User: The target is a PadR-like family transcriptional regulator from Actinomycetota.

Target sequence: MTNEDRRPVWLRGVLDFCLLALLADGEAYGYELARRLEEHGLGTVPGGSLYPALLRREKLGHLRAEWRAGEGGPGRKYYAITPTGRAALEREAVAWRGFAAGVEATITGVAAR

Starting binder: MYEFFKEVRDIVRDVLRLMKRLGYEDEERAKDLHDGYDYLDMVLEMYKESGGDVDEEIIREARKVSASQLRIIRRFLREKLR

A model of the two together, with the target as the first chain:
């Protein structure tokens, strides 16, 4: 039996929330956001999930997007959080902290660290 | 438009594989190609889900991405082929 990384499964449920949180610290483009999630230990973003998550938040008015092109170079689509997105993030973060505490309490006895 | 975006995405994938074999996976242009791949992949999925009724603004953006990706690829290949 092969051990599999469960983080892509877990990340799928919280991806757009995490992206919104990262964008609260500054604007960024898609590839940069994916790298930052990996740096936080959340694992590799599943292929084809990044832009749908960003689009969902954009349609809700939580993000805005803008194409930026360098002189003679390729364009990148940058995302920035909106005031509506910040309000949503604040509410969701409170709810998430309660949920996460429940998960931690549930697994407390599994691993003695 | 679907067939064109699919062709570009597939070419980008192949060039990214080549760049990895040659040790250029961390280069700035590889990052741009990864972003373009993911964007085009999303557009292709939207075509499949909508039966071809994709927002004109998204199609226009996808055409810009495609042109930019092809330019990056051409410059990279010319550089390596001398």
């Amino acid at each position: 039996m092969t051990n599999e990384d469960r983080r892509p499964v877990w990340l799928r449920g919280v991806l757009d929330f995490c992206l919104l949180a990262l964008l609260a610290d500054g604007e960024a483009y898609g590839y940069e956001l994916a790298r930052r999630l990996e740096e936080h230990g959340l694992g590799t973003v599943p292929g084809g999930s990044l832009y749908p998550a960003l689009l969902r938040r954009e349609k809700l008015g939580h993000l805005r997007a803008e194409w930026r092109a360098g002189e003679g170079g390729p364009g990148r689509k940058y995302y920035a959080i909106t005031p509506t997105g910040r309000a949503a993030l604040e509410r969701e973060a409170v709810a998430w902290r309660g949920f996460a505490a429940g998960v931690e309490a549930t697994i407390t006895g599994v691993a003695a660290r | 438009m679907y067939e064109f975006f699919k062709e570009v995405r597939d070419i980008v994938r192949d060039v990214l594989r080549l760049m990895k074999r040659l040790g250029y996976e961390d280069e700035e242009r590889a990052k741009d190609l990864h972003d373009g791949y993911d964007y085009l992949d999303m557009v292709l999925e939207m075509y499949k889900e909508s039966g071809g009724d994709v927002d004109e603004e998204i199609i226009r953006e996808a055409r810009k991405v495609s042109a930019s990706q092809l330019r990056i690829i051409r410059r990279f290949l010319r550089e390596k082929l001398r």

Model: Every structure and outcome here is computed rather than measured, with effects judged at the predicted interface.

User: Which direction does binding move with Asp41→Val and Met42→Phe in the binder?

Model: Upward, in the prediction, so both are kept. These positions lie in the binder's second helix. Phe42 lies against the target's Tyr51 and Pro52, as methionine did, and its flat ring may suit those two rings better. Val41, like the aspartate, only grazes the target's Gly48. The binder's Lys64 also gains contact with the target's Trp67.

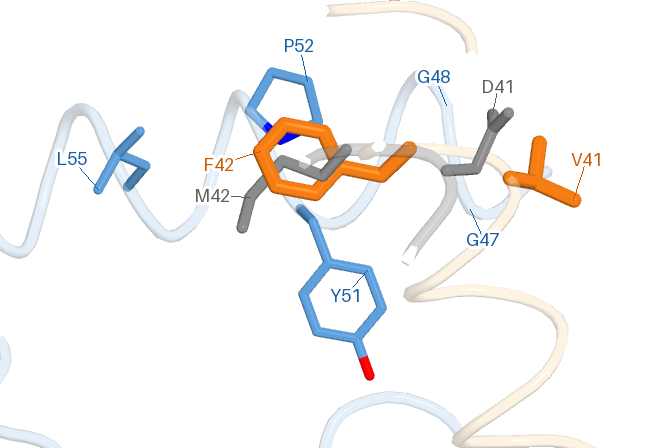
Met42→Phe and Asp41→Val near the target's Gly48, Tyr51 and Pro52, with old side chains gray, new ones orange and target residues blue. Dashes in these pictures mark polar contacts in a single prediction; the discussion ignores those that don't recur across predictions.

User: Would you expect Ile58→Leu and Lys64→Arg to destabilise the complex?

Model: No, it is likely stabilised, and both join the best design so far. In the third helix, Arg64 keeps lysine's contact with the target's Trp67 and also reaches its Pro74. Leu58 gives up a faint touch on the target's Leu55. The wider coverage at 64 is a plausible cause, though the two mutations are not separated.

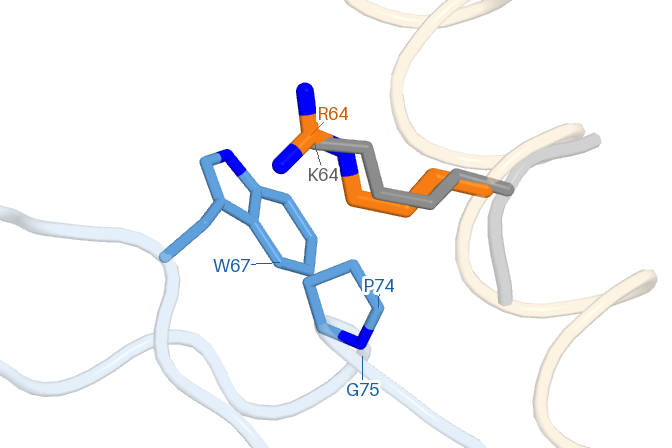
Lys64→Arg beside the target's Trp67 and Pro74.

User: Is the variant with Glu28→Met and Arg29→Gly a gain or a loss for binding?

Model: Seemingly a large loss, with no reliable pose predicted, so it is dropped. In the second helix, Glu28 formed a salt bridge with the target's Arg76, and Arg29 rested on its Glu71. Methionine cannot make that bridge, and glycine removes a side chain and may loosen the helix.

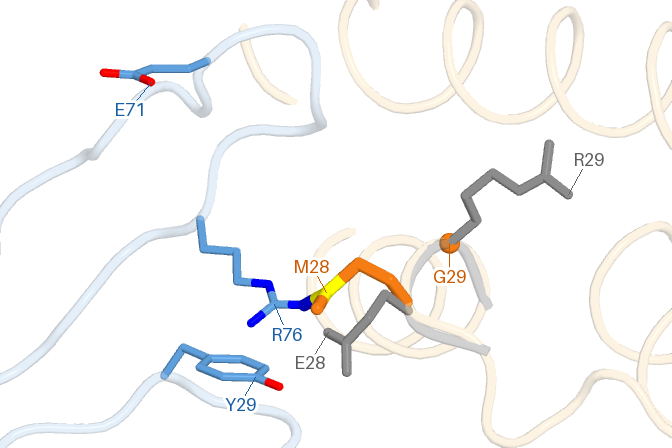
Glu28→Met and Arg29→Gly near the target's Glu71 and Arg76.

User: How do Glu27→Ser and Arg64→Met change binding?

Model: They boost predicted binding, and both carry forward. Binder position 27, in a loop, makes no steady contact either way. Met64 covers the target's Trp67 and Pro74 just as arginine did, suggesting that this patch needs no positive charge. Elsewhere, the binder's Tyr39 and Glu61 gain contacts with Trp67. Its Arg29 forms a salt bridge with the target's Glu71, while its Glu28 and Asp32 lose contacts there.

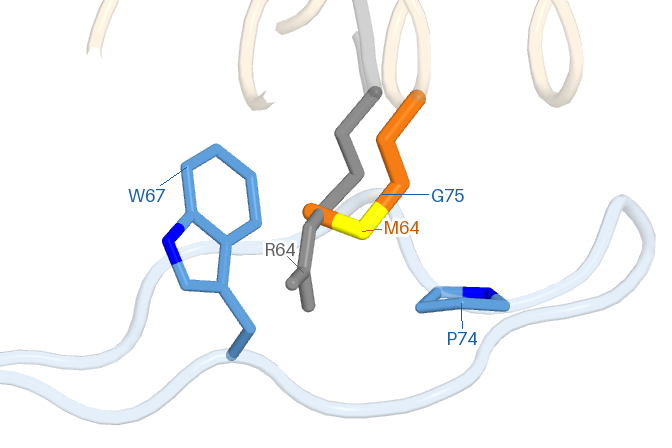
Arg64→Met beside the target's Trp67 and Pro74.

User: Which way does binding go with Phe42→Met and Met64→Lys?

Model: Sharply downward, as modelled, so the best design so far stands. Both restore starting residues. Met42 touches the target's Leu50 and Tyr51 but lacks phenylalanine's contact with Pro52, and Lys64 loses hold of the target's Trp67 and Pro74. This supports the value of Phe42 and Met64 as a pair.

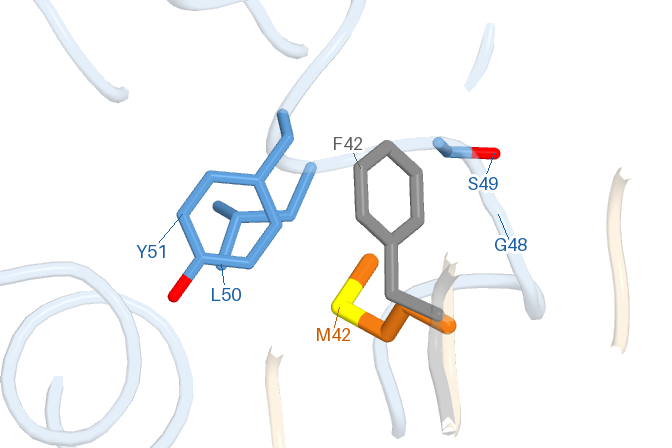
Phe42→Met near the target's Leu50 and Tyr51, with the old binder laid onto the new pose.

User: Would Asp35→Trp and Ser68→Leu destabilise the complex?

Model: Yes, likely by a lot, and no dependable pose emerges. The variant is discarded. Asp35, in the second helix, hydrogen-bonded to the target's Tyr51 and the backbone of its Tyr31. Tryptophan is probably too bulky there and cannot accept those bonds. Leucine may also crowd the target's Gly72, where Ser68 of the third helix sat.

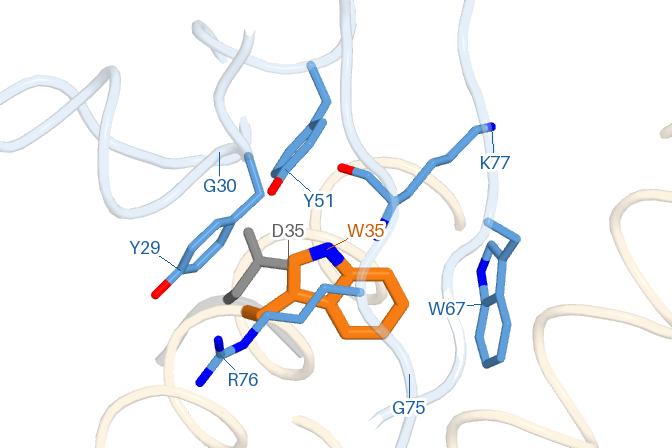
Asp35→Trp among the target's Tyr29, Gly30, Tyr51 and Arg76.

User: Are Arg29→Lys and Arg75→Leu a gain or a loss?

Model: A predicted gain, and both are retained. Lys29 preserves the salt bridge to the target's Glu71, and the binder's Glu28 and Asp32 recover their contacts with that loop residue, including Asp32's backbone hydrogen bond. Leu75, in the third helix, gives up arginine's hydrogen bond to the same backbone and scarcely reaches it, so its own contacts do not explain the improvement.

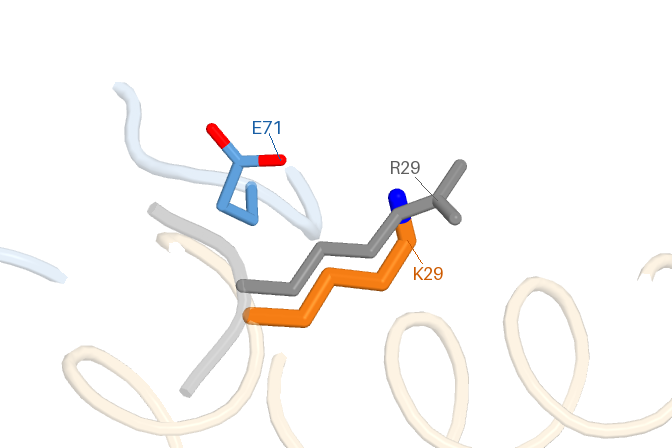
Arg29→Lys beside the target's Glu71.

User: Briefly, what do Lys29→Thr and Arg71→Asn do to binding?

Model: They badly erode predicted binding and are not kept. Thr29, short and uncharged, loses the salt bridge to the target's Glu71. The binder's Arg71, in the third helix, hydrogen-bonded to the backbone of the target's Gly72, which asparagine only brushes. Both mutations seem to weaken the grip on the same loop.

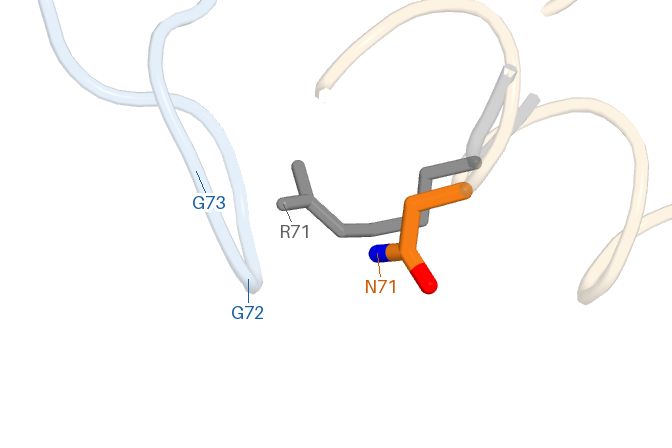
Arg71→Asn near the target's Gly72 and Gly73.

User: Where does binding move with Lys31→Leu and Asp32→Glu?

Model: Downward, in the prediction, so neither stays. In the second helix, Leu31 still rests on the target's Tyr31 and adds its Arg35. Glu32 keeps aspartate's salt bridge to the target's Arg76 and backbone bond to its Glu71, and also touches Gly70. The binder's Asp35 loses contact with the target's Gly30, but otherwise the contacts offer little explanation.

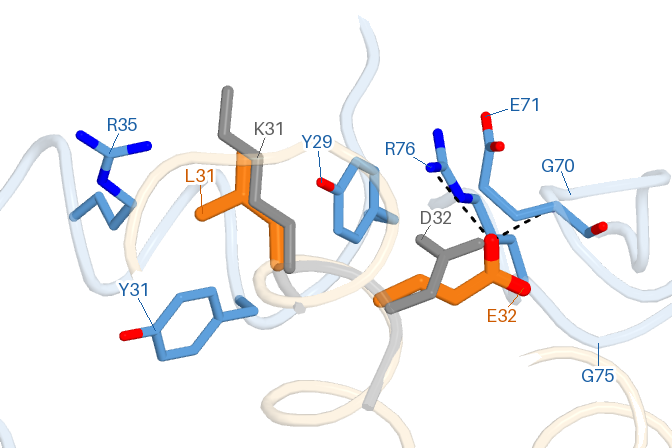
Asp32→Glu and Lys31→Leu near the target's Tyr31, Arg35, Glu71 and Arg76.

User: Should Met64→Asn and Arg71→Glu destabilise the complex?

Model: Yes, it is likely much less stable, and the variant is set aside. The shorter, polar Asn64 touches the target's Trp67 but no longer its Pro74. Glutamate at binder position 71 cannot donate arginine's hydrogen bond to the target's Gly72 and lies against Pro74 instead. The pose shifts, and the binder's Glu28 and Lys29 stop resting on the target's Glu71.

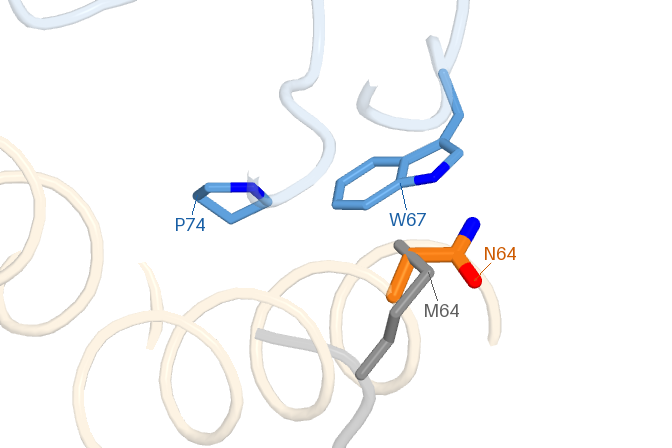
Met64→Asn beside the target's Trp67 and Pro74.

User: In your view, are Lys29→Asp and Asp35→Ser a gain or a loss?

Model: Seemingly a loss in the modelled complex, so they are left behind. Asp29 replaces a salt bridge to the target's Glu71 with a like charge, which probably repels. Ser35 finds a hydrogen bond to the backbone of the target's Gly75 but gives up aspartate's bonds to Tyr31 and Tyr51. The binder's Phe42 also slips off the target's Leu55.

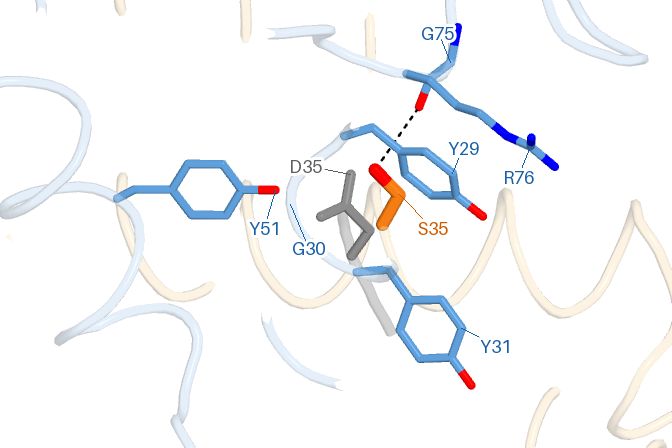
Asp35→Ser near the target's Tyr29, Tyr31, Tyr51 and Gly75.

User: How do Asp32→Tyr and Arg71→Phe affect binding?

Model: They greatly weaken predicted binding and are dropped. Tyr32 bonds to the backbone of the target's Pro74 but loses the salt bridge to Arg76 and the bond to Glu71. The binder's Glu28 loses its bridge to Arg76 too. Phe71 spreads over the target's Gly72, Gly73 and Pro74 without arginine's hydrogen bond. Aromatic packing appears a poor substitute for these polar links.

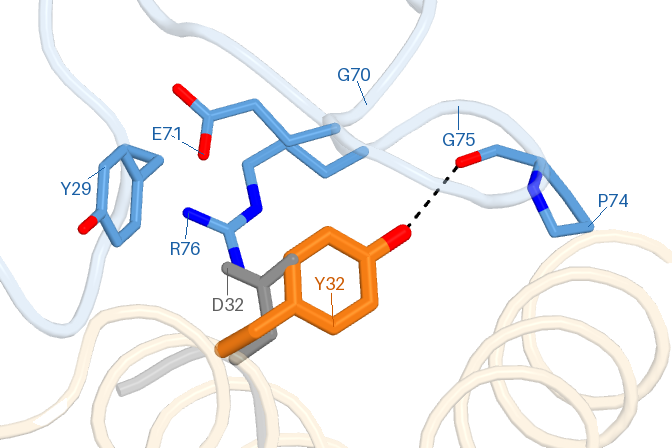
Asp32→Tyr near the target's Glu71, Pro74 and Arg76.

User: Which direction does binding take with Asp32→Met and Asp38→Asn?

Model: Steeply downward, as computed, and neither is adopted. Met32 lies against the target's Pro74 and Arg76 but makes neither of aspartate's polar links. Further along the second helix, Asn38 only skims the target's Tyr51, where aspartate had packed. The pose shifts as well, consistent with Asp32 helping to position the binder.

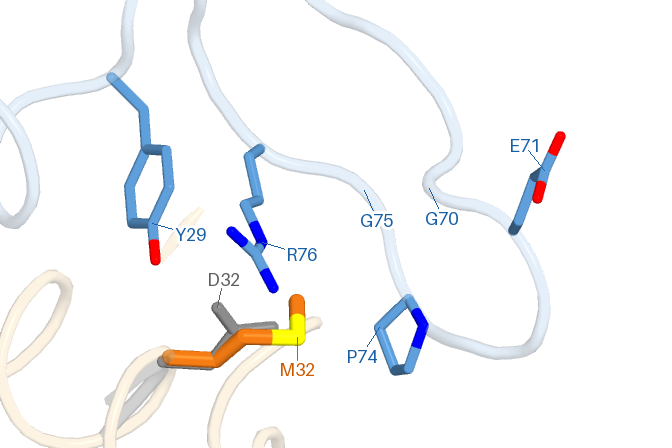
Asp32→Met near the target's Glu71, Pro74 and Arg76.

User: Would you expect Tyr39→Lys and Phe42→Leu to destabilise the complex?

Model: Yes, probably severely, and the predicted pose becomes uncertain. Both are rejected. Tyr39, in the second helix, spanned the target's Tyr51 and Trp67, while Phe42 covered its Tyr51, Pro52 and Leu55. A charged lysine and a smaller leucine presumably cover this ring-rich surface less well.

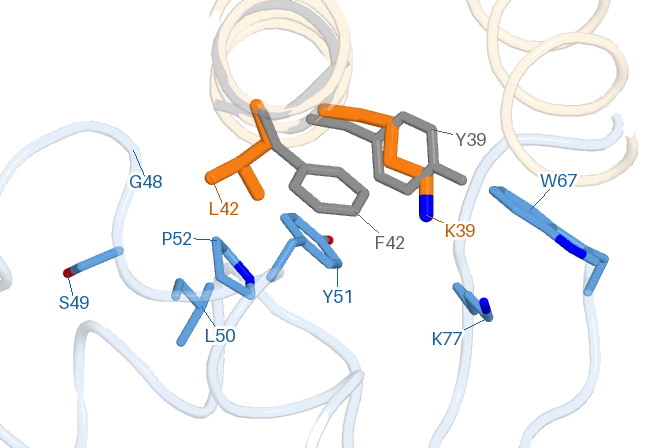
Phe42→Leu and Tyr39→Lys near the target's Tyr51, Pro52 and Trp67, with the variant laid onto the earlier design's pose.

User: Do Asp32→Glu and Glu61→Lys amount to a gain or a loss?

Model: Seemingly a heavy loss, with no trustworthy pose predicted, so the best design so far is unchanged. Glu61, in the third helix, hydrogen-bonded to the target's Trp67, and lysine cannot accept a bond from that ring's NH. Glu32 also appeared in an earlier losing variant, so its extra length may share the blame.

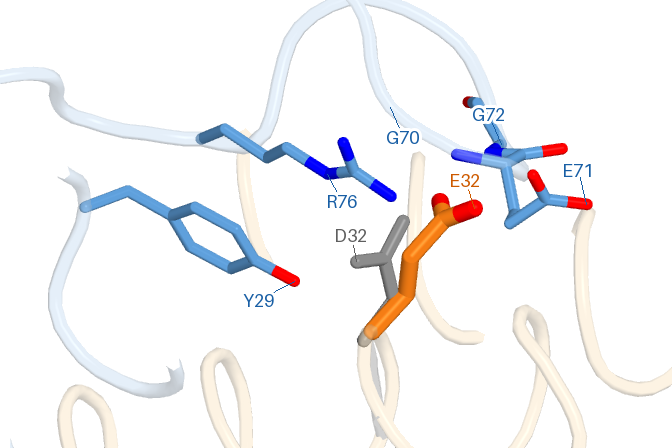
Asp32→Glu near the target's Glu71 and Arg76, with the variant laid onto the earlier design's pose.

User: How do Lys29→Tyr and Phe42→Glu change binding?

Model: They are predicted to erode it severely, leaving the pose in doubt, and are discarded. Tyrosine cannot replace Lys29's salt bridge to the target's Glu71. Glutamate would put a charge where Phe42 met the target's largely nonpolar Tyr51, Pro52 and Leu55.

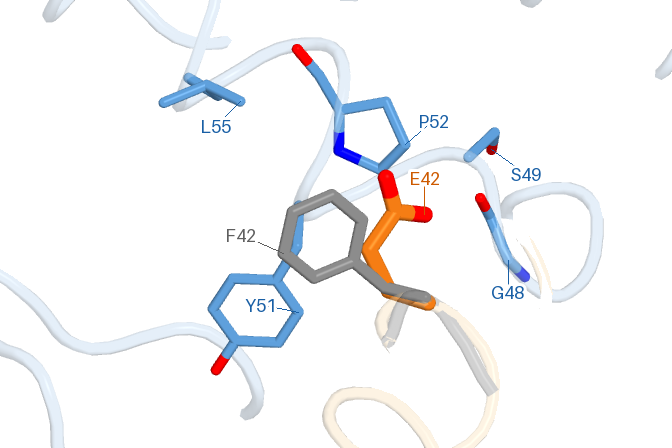
Phe42→Glu near the target's Tyr51, Pro52 and Leu55, with the variant laid onto the earlier design's pose.

User: Which way do Glu61→Arg and Leu75→Arg move binding?

Model: Far downward, in the prediction, so neither is kept. Arg61 still lies against the target's Trp67 but loses the hydrogen bond, and its charge may sit poorly near the target's Lys77. Arg75 just grazes the target's Gly72, without regaining its earlier bond to Glu71. Both positive residues tried at 61 accompany large losses, though neither comes alone.

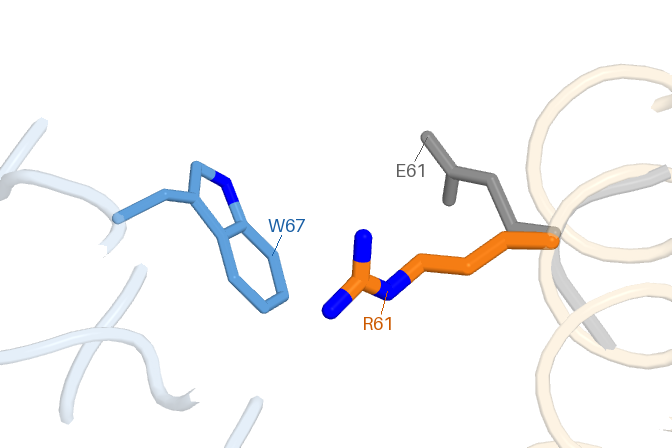
Glu61→Arg beside the target's Trp67, with the old binder laid onto the new pose.

User: Would Ile72→Ser and Leu75→Lys destabilise the complex?

Model: Yes, it is likely strongly destabilised, and both are dropped. Ile72, in the third helix, pressed against the target's Glu71 and Gly72, whereas the small serine hardly meets Gly72. Lys75 makes no lasting contact, and the binder's Arg71 stops packing on Gly72 too. Nonpolar bulk here may help support the target's loop.

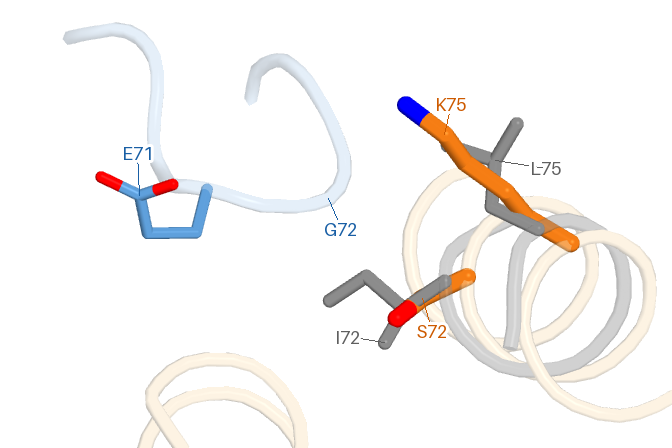
Ile72→Ser and Leu75→Lys near the target's Glu71 and Gly72.

User: Is the variant with Lys31→Tyr and Ser68→Pro a gain or a loss?

Model: A large predicted loss, so it is not carried forward. The binder's new tyrosine touches the target's Tyr31 and Arg35, much as leucine did. Pro68 trades serine's hydrogen bond to the backbone of the target's Gly72 for contact with Pro74, and may distort the third helix. The pose shifts, and the binder's Lys29 and Asp32 lose their polar links to the target's Glu71.

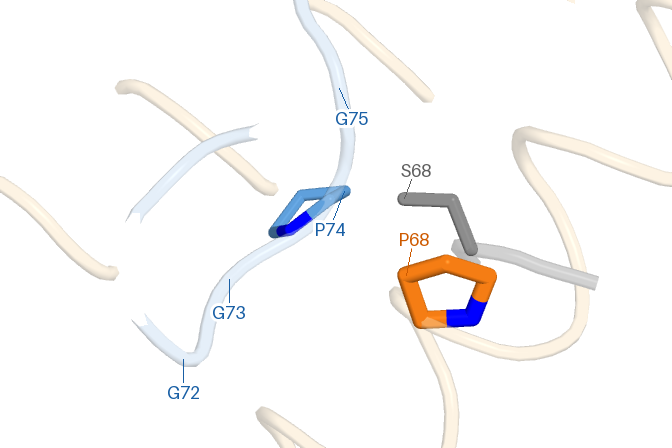
Ser68→Pro near the target's Gly72, Gly73 and Pro74.

User: Which design comes out best overall?

Model: The one reached at the seventh step, carrying Glu27→Ser, Arg29→Lys, Asp41→Val, Met42→Phe, Ile58→Leu, Lys64→Met and Arg75→Leu. It is predicted to bind far better than the starting design, with a confidently modelled interface.

Final binder: MYEFFKEVRDIVRDVLRLMKRLGYEDSEKAKDLHDGYDYLVFVLEMYKESGGDVDEELIREARMVSASQLRIIRLFLREKLR

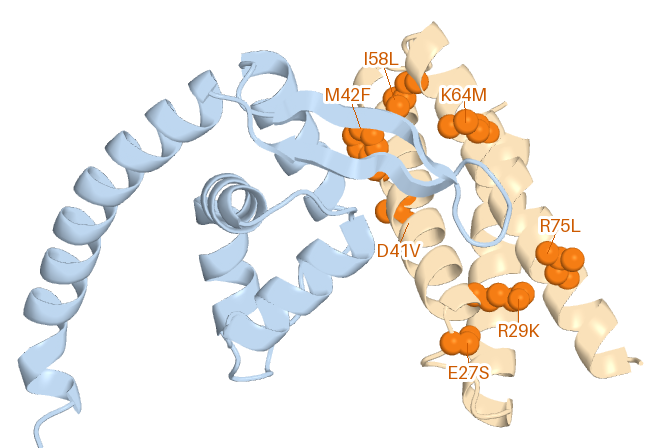
The whole final complex, with the target pale blue, the binder pale orange and side chains that differ from the start as orange spheres.

User: What does this target want from a binder?

Model: The predictions favor nonpolar cover for its exposed rings, and well-placed polar partners beside them. Mutations come in pairs throughout, so each single preference is an inference.

For the cover, they favor aromatic residues at binder positions 39 and 42, with Tyr39 spanning the target's Tyr51 and Trp67, and Phe42 on its Tyr51, Pro52 and Leu55. Position 64 suits a long side chain that reaches both Trp67 and Pro74, with methionine in the best design.

For the polar partners, they favor the binder's Asp35 bonding to the target's Tyr51 and Tyr31 backbone, Glu61 bonding to its Trp67, and Glu28 and Asp32 pairing with its Arg76. The target's loop at Glu71 and Gly72 is best held by a positive residue at binder position 29, backbone hydrogen bonds from Asp32, Ser68 and Arg71, and nonpolar support from Ile72.

The predictions argue against anything larger than aspartate at 32 or 35, a charge at 39 or 42, a positive residue at 61, loss of the positive charge at 29 or 71, and leucine or proline at 68. Added packing generally does not make up for losing these hydrogen bonds and salt bridges.